The target was holo-[acyl-carrier-protein] synthase from Mycoplasmatota.

Target sequence: MSKHIGIDIVEFEEIKERLTDRFVDRILSEQELNKYHQIKNTGRKISYLAGRFAAKEAYTKVYKKFDEPLNFKDVIILNDEFGAPYIVSKYRPEDHVSVSISHSRNYAVAICIKE

Starting binder sequence: GELRVSFSLRFGGLKIDMLMEISTKNDDFEEIEKKIEAAIEEFFEKLRSKFSPSDFSEENAEIFEEPLLEFVRSLESLGFKIYRISERISEDEQ

This is the structural model for those sequences.
Amino acid sequence: MSKHIGIDIVEFEEIKERLTDRFVDRILSEQELNKYHQIKNTGRKISYLAGRFAAKEAYTKVYKKFDEPLNFKDVIILNDEFGAPYIVSKYRPEDHVSVSISHSRNYAVAICIKE
Amino acid sequence: GELRVSFSLRFGGLKIDMLMEISTKNDDFEEIEKKIEAAIEEFFEKLRSKFSPSDFSEENAEIFEEPLLEFVRSLESLGFKIYRISERISEDEQ
Repeated sequence: MSKHIGIDIVEFEEIKERLTDRFVDRILSEQELNKYHQIKNTGRKISYLAGRFAAKEAYTKVYKKFDEPLNFKDVIILNDEFGAPYIVSKYRPEDHVSVSISHSRNYAVAICIKE
Repeated sequence: GELRVSFSLRFGGLKIDMLMEISTKNDDFEEIEKKIEAAIEEFFEKLRSKFSPSDFSEENAEIFEEPLLEFVRSLESLGFKIYRISERISEDEQ
């Protein structure tokens, strides 16, 4: 039995180039938008958005093939008490999909694993 | 065990989608995740260091052949067997 792994890399510069209220609203759920608006530093806003975008893209790749869409608002990335990210999904609420998000100087990497 | 790994890289207005069917004798999932992530990050960084965005087009996909071979060799050196790689290069629409 194989595990399905989705991975996405998002450059901060590409987020900056696409950055509009409409883009942010399309990616982030209400809970994530509240957190995003509390961040004061612009660089940290970009990093947060890049990580969430990468995570939602990685999540999509667990289920979808190349061109198949998923509504990003149906996938919510939250942090537990230790700061580790986890997924709450309206798309597949019963599935357990783990997520990790890492940031380098110029990009975020997200990995989703469905067991 | 067997793994199906899907990832995308965005570079210069292009999107490179990858789907891999691979296996490993390693059963430490944290180690497996770190190795795959590192290999993919290295692949991405090599593309960025070797090429500018203007070097790429859908019709000029052959320039990915050597970087892709290096990526495959990196996975093999980390203990993975690769059974299938499928790639698609397209314009990044969002």

None of these binders was made or assayed, so every structure and binding effect described here is a prediction.

## Step 1: positions 29, 44 and 88

The combined swap p.Phe29Ala/p.Phe44Lys/p.Arg88Glu made predicted binding far weaker, and the starting design remained the parent. In the binder's first helix, Phe29 had rested against target Lys3, and Phe44 against target Ile9, Glu11 and Tyr107. Arg88, in the third strand, had touched target Phe66 and formed a salt bridge with target Asp67. The variant could not be placed reliably on the target. Removing aromatic surface and reversing a paired charge could both have contributed.

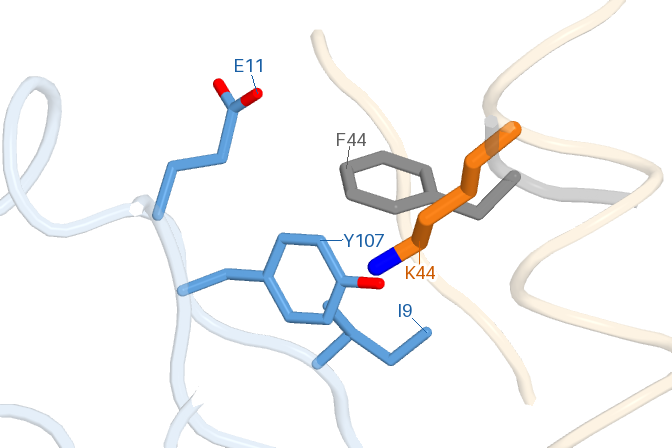
p.Phe44Lys overlaid on the parent's pose near target Ile9, Glu11 and Tyr107, with the old side chain gray, the new one orange and target residues blue. These views use one predicted model apiece and draw its polar contacts as dashes; some don't hold up in repeat predictions, and the text doesn't count them.

## Step 2: positions 10 and 17

With p.Arg10Lys/p.Asp17Gln, the binder came out behind in the prediction, and both swaps were dropped. Arg10, in the first strand, had formed salt bridges with target Asp8 and Glu57, while Asp17, in the second, had lain against target Phe66. Lysine keeps the charge but offers fewer hydrogen bonds than arginine. The new binding mode was uncertain, however, and neither swap could be singled out.

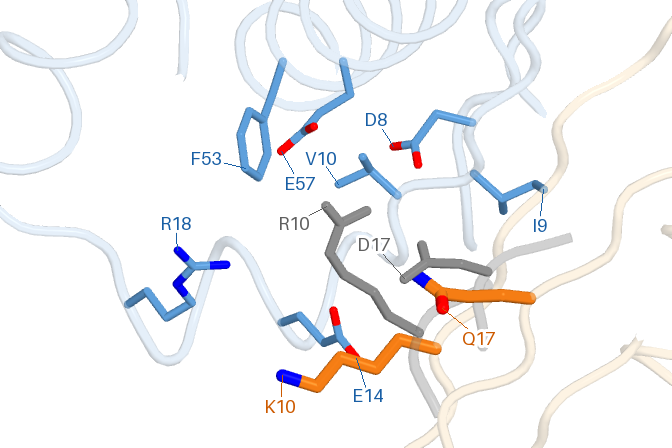
p.Arg10Lys/p.Asp17Gln, shown with target Asp8, Glu14, Arg18 and Glu57.

## Step 3: position 3

The swap p.Leu3Ile was predicted to be tolerated, with no clear gain, so the parent was kept. Both side chains met target Ile5 from the binder's first strand, suggesting that either aliphatic shape suited this spot.

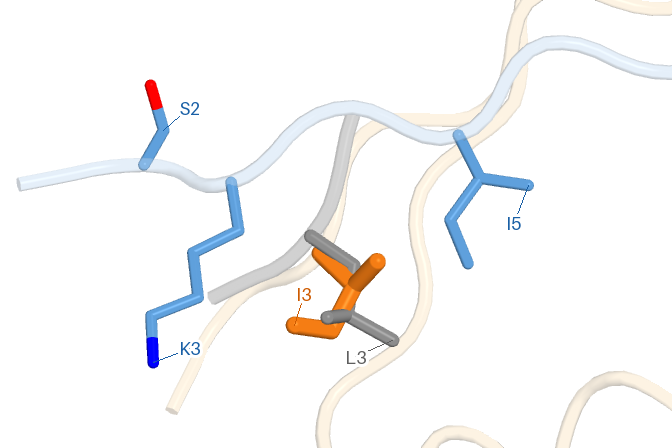
p.Leu3Ile beside target Ser2, Lys3 and Ile5.

## Step 4: position 11

Predicted binding was stronger with p.Phe11His, and this variant became the parent. At the end of the first strand, phenylalanine had only grazed target Glu14. Histidine lay against target Glu11 and hydrogen-bonded to it, so a polar ring probably suited these acidic surroundings better. Binder Val5 and Phe7 also gained contacts with target Ile7 and Ile9, respectively, while binder Asp17 and Leu19 left target Phe66.

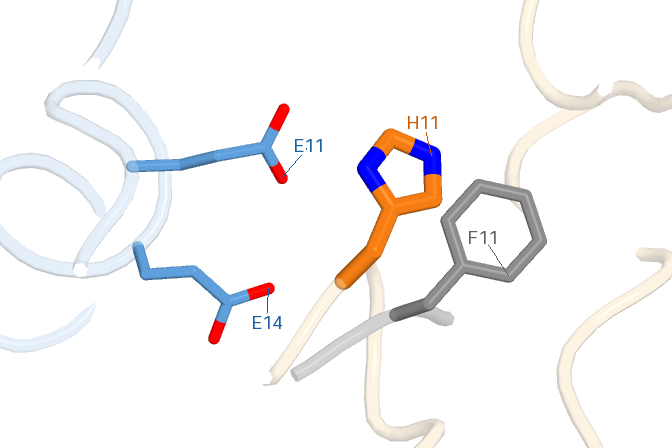
p.Phe11His with target Glu11 and Glu14.

## Step 5: positions 3, 29 and 37

The combination p.Leu3Ile/p.Phe29Tyr/p.Glu37Asp was predicted to be severely damaging and was discarded. In the parent, Leu3 had touched target Lys3 and Ile5, Phe29 had touched target Ile5 and Ile113, and Glu37, in the first helix, had hydrogen-bonded to target Ser102. No dependable complex emerged for the variant. Since p.Leu3Ile alone had been neutral, the added hydroxyl or the shortened acid seemed likelier causes.

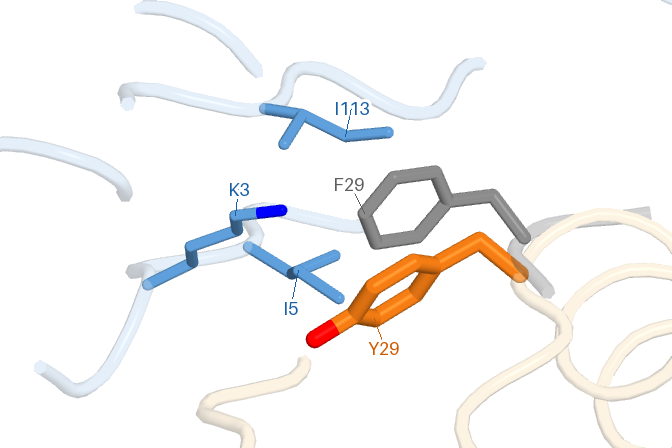
p.Phe29Tyr overlaid on the parent's pose, with target Lys3, Ile5 and Ile113.

## Step 6: position 7

The swap p.Phe7Trp weakened predicted binding and was not retained. Phenylalanine in the first strand had spanned target Ile7 and Ile9, whereas tryptophan reached only Ile7. Binder His11 also lost its packing against target Glu11. The larger ring may have crowded the interface and shifted its neighbors.

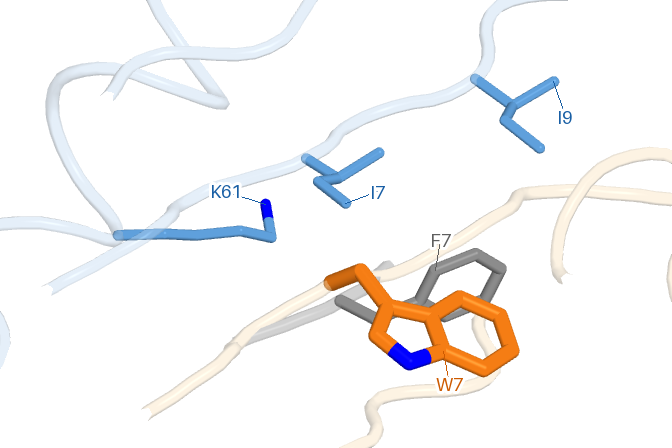
p.Phe7Trp near target Ile7, Ile9 and Lys61.

## Step 7: positions 6 and 10

The pair p.Ser6Tyr/p.Arg10Trp came out far behind in the prediction, leaving the parent in place. Ser6 had paired through its backbone with target Ile5 and Ile7 and touched target Lys61. Arg10 had only skimmed the region around target Asp8 and Glu57 in this parent. Bulky rings might have obstructed the strand pairing, but the variant's placement was too uncertain to show this.

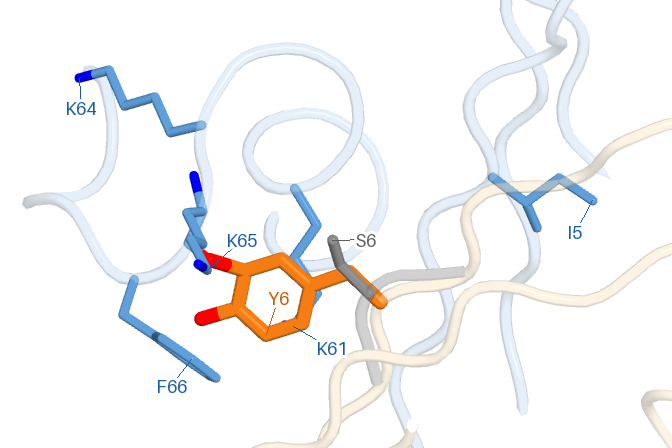
p.Ser6Tyr with target Ile5, Lys61, Lys64, Lys65 and Phe66.

## Step 8: positions 6, 41 and 45

The triple swap p.Ser6Val/p.Glu41Met/p.Glu45Asp was predicted to be advantageous and gave the next parent. Val6, a residue type that favors strands, kept serine's contacts and also reached target Phe66. In the first helix, Met41 traded glutamate's hydrogen bond to target Tyr107 for packing against Tyr107 and Val109. Asp45 now touched and hydrogen-bonded to that tyrosine, where Glu45 had lacked a steady partner. Added nonpolar contact with a hydrogen bond preserved was a plausible explanation, though no swap was isolated.

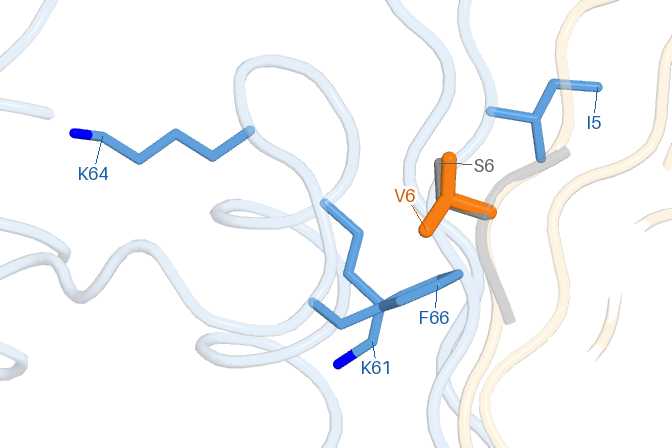
p.Ser6Val among target Ile5, Lys61, Lys64 and Phe66.

## Step 9: position 17

Predicted binding was weaker after p.Asp17Gly, which was set aside. Aspartate had rested on target Phe66, and glycine scarcely reached it. Binder Val6 lost that ring too, and binder Ser8 lost backbone bonds to target Ile7 and Ile9. Because the Asp17 contact had disappeared harmlessly in step 4, glycine's flexibility within the second strand was perhaps the greater problem.

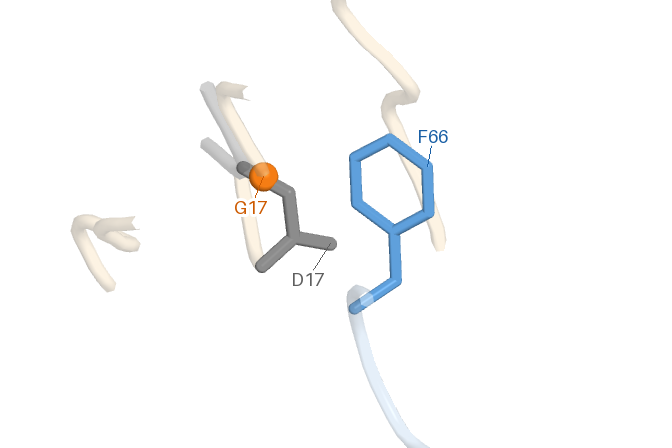
p.Asp17Gly opposite target Phe66.

## Step 10: positions 10 and 11

The swaps p.Arg10Ser/p.His11Lys were predicted to be damaging together, and the parent stood. Ser10 removed a positive charge near target Arg18 but made only faint contact with target Glu11 and Glu14. Lys11 replaced histidine's hydrogen bond to Glu11 with a salt bridge. These seemingly favorable charge changes may have been outweighed by the loss of binder Ser8's backbone bond to target Ile9 and binder Asp92's salt bridge to Arg18.

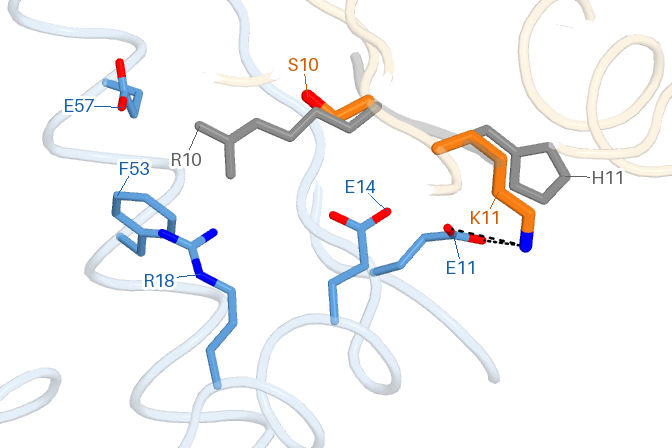
p.Arg10Ser/p.His11Lys with target Glu11, Glu14, Arg18 and Glu57.

## Step 11: position 8

The variant p.Ser8His fell behind in the prediction and was not carried forward. Serine had made backbone bonds to target Ile7 and Ile9. Histidine kept only the Ile7 pairing and leaned on target Lys61, while binder Val6 and Arg88 lost target Phe66. A ring here was probably too bulky for close strand pairing.

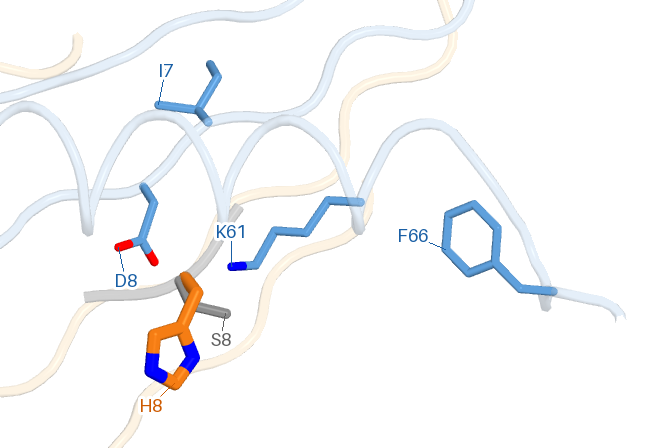
p.Ser8His near target Ile7, Asp8, Lys61 and Phe66.

## Step 12: positions 1 and 33

With p.Gly1Met/p.Glu33Met, predicted binding was stronger, and both swaps entered the parent. Met1 reached target Lys3, where glycine had made no lasting contact. In the first helix, Met33 gave up glutamate's hydrogen bond to target Ser100, kept the contact with target Ile111 and added target Ile5. A nonpolar chain plausibly suited these isoleucines better than an acid, although either methionine could have supplied the gain.

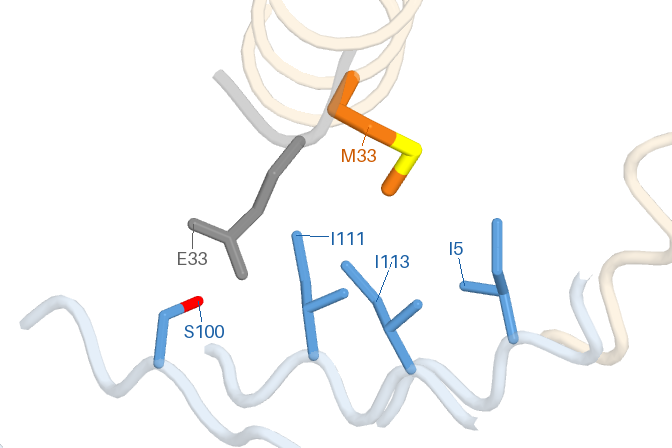
p.Glu33Met with target Ile5, Ser100, Ile111 and Ile113.

## Step 13: position 7

The swap p.Phe7Leu left predicted binding about the same, and Phe7 was retained. Like tryptophan earlier, leucine touched target Ile7 but not Ile9. Losing the Ile9 contact therefore seemed affordable, which pointed to bulk as tryptophan's likelier fault.

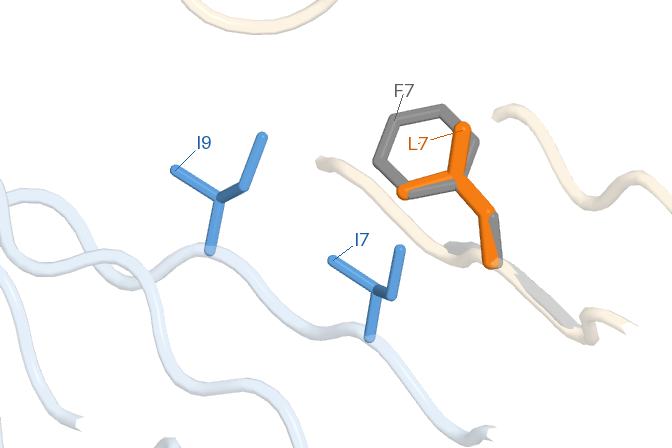
p.Phe7Leu against target Ile7 and Ile9.

## Step 14: positions 36 and 84

The pair p.Ile36Ala/p.Arg84Glu was predicted to be tolerated but did not displace the parent. Ala36, in the first helix, lost isoleucine's marginal contact with target Ile7. In the third strand, Arg84 had brushed target Phe66, whereas Glu84 formed a salt bridge with target Lys65. Either both changes mattered little or their effects canceled.

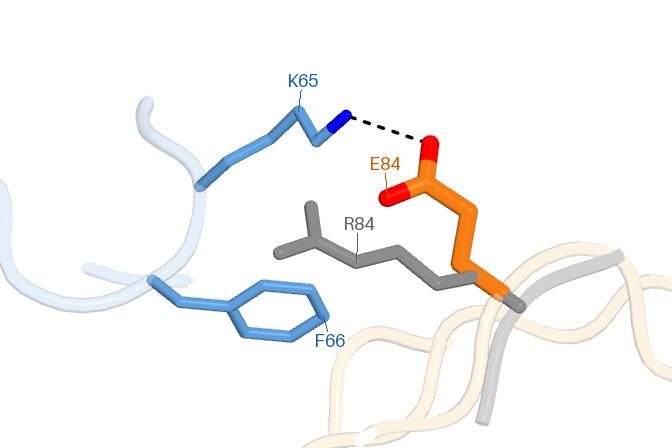
p.Arg84Glu near target Lys65 and Phe66.

## Step 15: positions 4 and 67

The variant p.Arg4Tyr/p.Pro67Ile came out ahead in the prediction and was adopted as the parent. Tyr4 kept the backbone pairing with target Lys3 and Ile5. It gave up arginine's hydrogen bonds to target His4 and the Val62 backbone, and lay against target Ser2 as well as His4. An uncharged ring may have suited this lysine-rich area. Position 67 had no steady target contact before or after, but removing proline could have stabilized the second helix, so the credit remained unassigned.

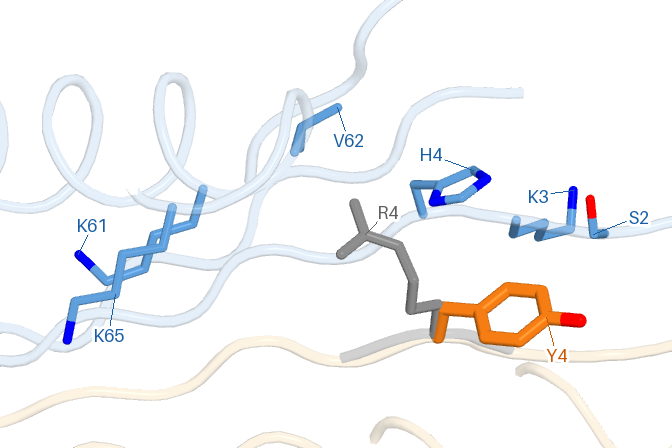
p.Arg4Tyr with target Ser2, Lys3, His4, Val62 and Lys65.

## Step 16: position 29

On its own, p.Phe29Tyr made no clear difference to predicted binding, and the parent was unchanged. Tyrosine kept phenylalanine's contact with target Lys3 but lost target Ile113. This result made p.Glu37Asp the leading suspect in step 5, although the parent had differed and that swap was never tried alone.

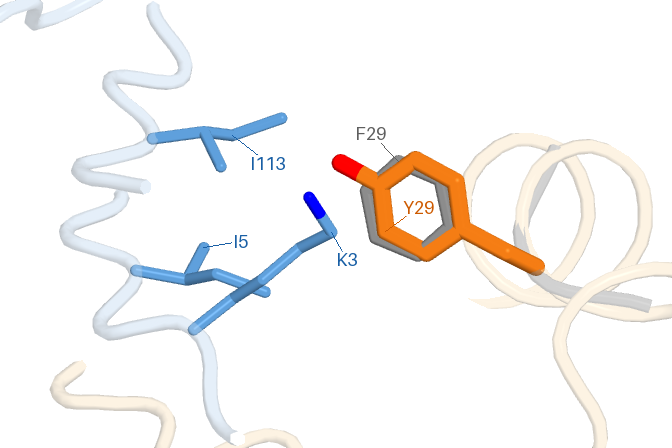
p.Phe29Tyr beside target Lys3, Ile5 and Ile113.

## Step 17: positions 29, 41 and 44

The combination p.Phe29Trp/p.Met41Ala/p.Phe44Tyr gave weaker predicted binding and was dropped. Trp29 preserved the contacts with target Lys3 and Ile113, but Ala41 hardly reached target Tyr107, which methionine had covered. Tyr44 gained a hydrogen bond to target Glu11 and lost target Ile9. Binder Glu37 and Asp45 also lost their hydrogen bonds to target Ser102 and Tyr107, respectively, suggesting that the swaps together loosened the helix's fit.

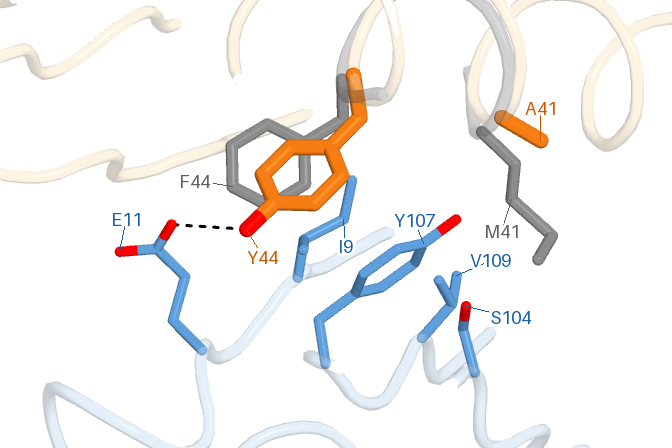
p.Phe44Tyr and p.Met41Ala with target Ile9, Glu11, Tyr107 and Val109.

## Step 18: positions 8 and 40

The pair p.Ser8Gly/p.Ile40Val was neutral in the prediction, so the parent was kept. Gly8 preserved the backbone bond to target Ile7 while losing serine's hydrogen bonds to target Asp8 and Lys61. Val40, in the first helix, touched target Ile7 and Ile9 as isoleucine had. Small size thus appeared to matter more at position 8 than the hydroxyl.

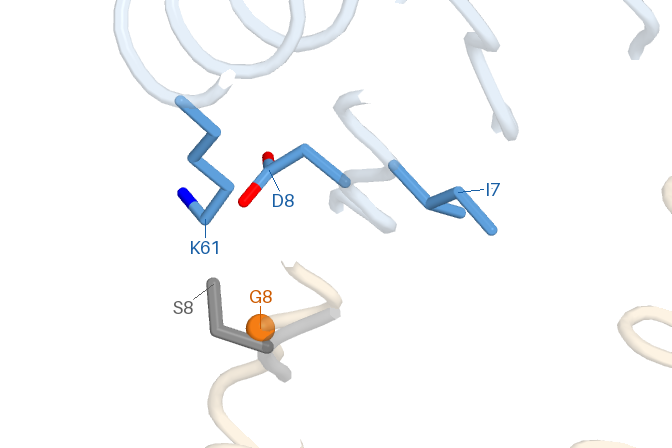
p.Ser8Gly with target Ile7, Asp8 and Lys61.

## Final design and target preferences

The best design was the parent from step 15, carrying p.Gly1Met/p.Arg4Tyr/p.Ser6Val/p.Phe11His/p.Glu33Met/p.Glu41Met/p.Glu45Asp/p.Pro67Ile. Its predicted binding was far stronger than the starting design's, and its interface was modelled with confidence.

Final binder sequence: MELYVVFSLRHGGLKIDMLMEISTKNDDFEEIMKKIEAAIMEFFDKLRSKFSPSDFSEENAEIFEEILLEFVRSLESLGFKIYRISERISEDEQ

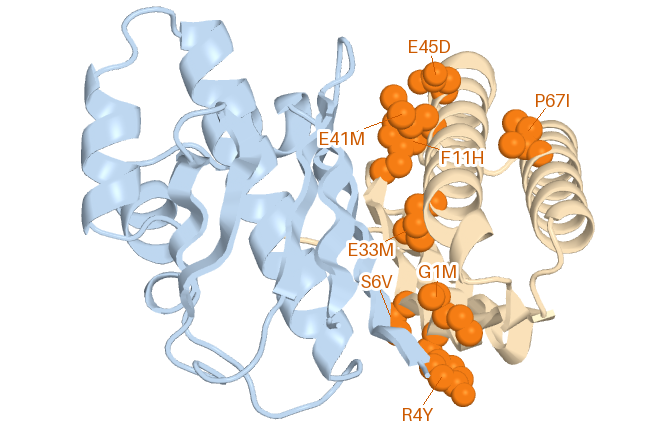
The whole final complex, with the target pale blue, the binder pale orange and side chains that differ from the start as orange spheres.

The predictions favored a binder whose first strand paired backbone to backbone with target Lys3, Ile5 and Ile7. Along that strand, they favored medium-sized nonpolar side chains at binder positions 3 and 7 to cover the target's isoleucines, a small residue at 8, and histidine at 11 for target Glu11. Met1, Tyr4 and Val6 each arrived as part of an advantageous combination.

On the binder's first helix, the favored pattern was phenylalanine or tyrosine at 29, with nonpolar Met33, Ile40 or Val40, Met41 and Phe44 over target Ile5, Ile7, Ile9, Tyr107 and Ile111. Polar partners completed the interface: binder Glu37 for target Ser102, Asp45 for target Tyr107 and Arg48 for target Glu11.

The predictions disfavored tryptophan at binder position 7, histidine at 8 and glycine at 17. Less certainly, because these swaps came only in combinations, they argued against replacing Arg10 or Phe44, shortening Glu37 or Met41, and placing a large ring at position 6.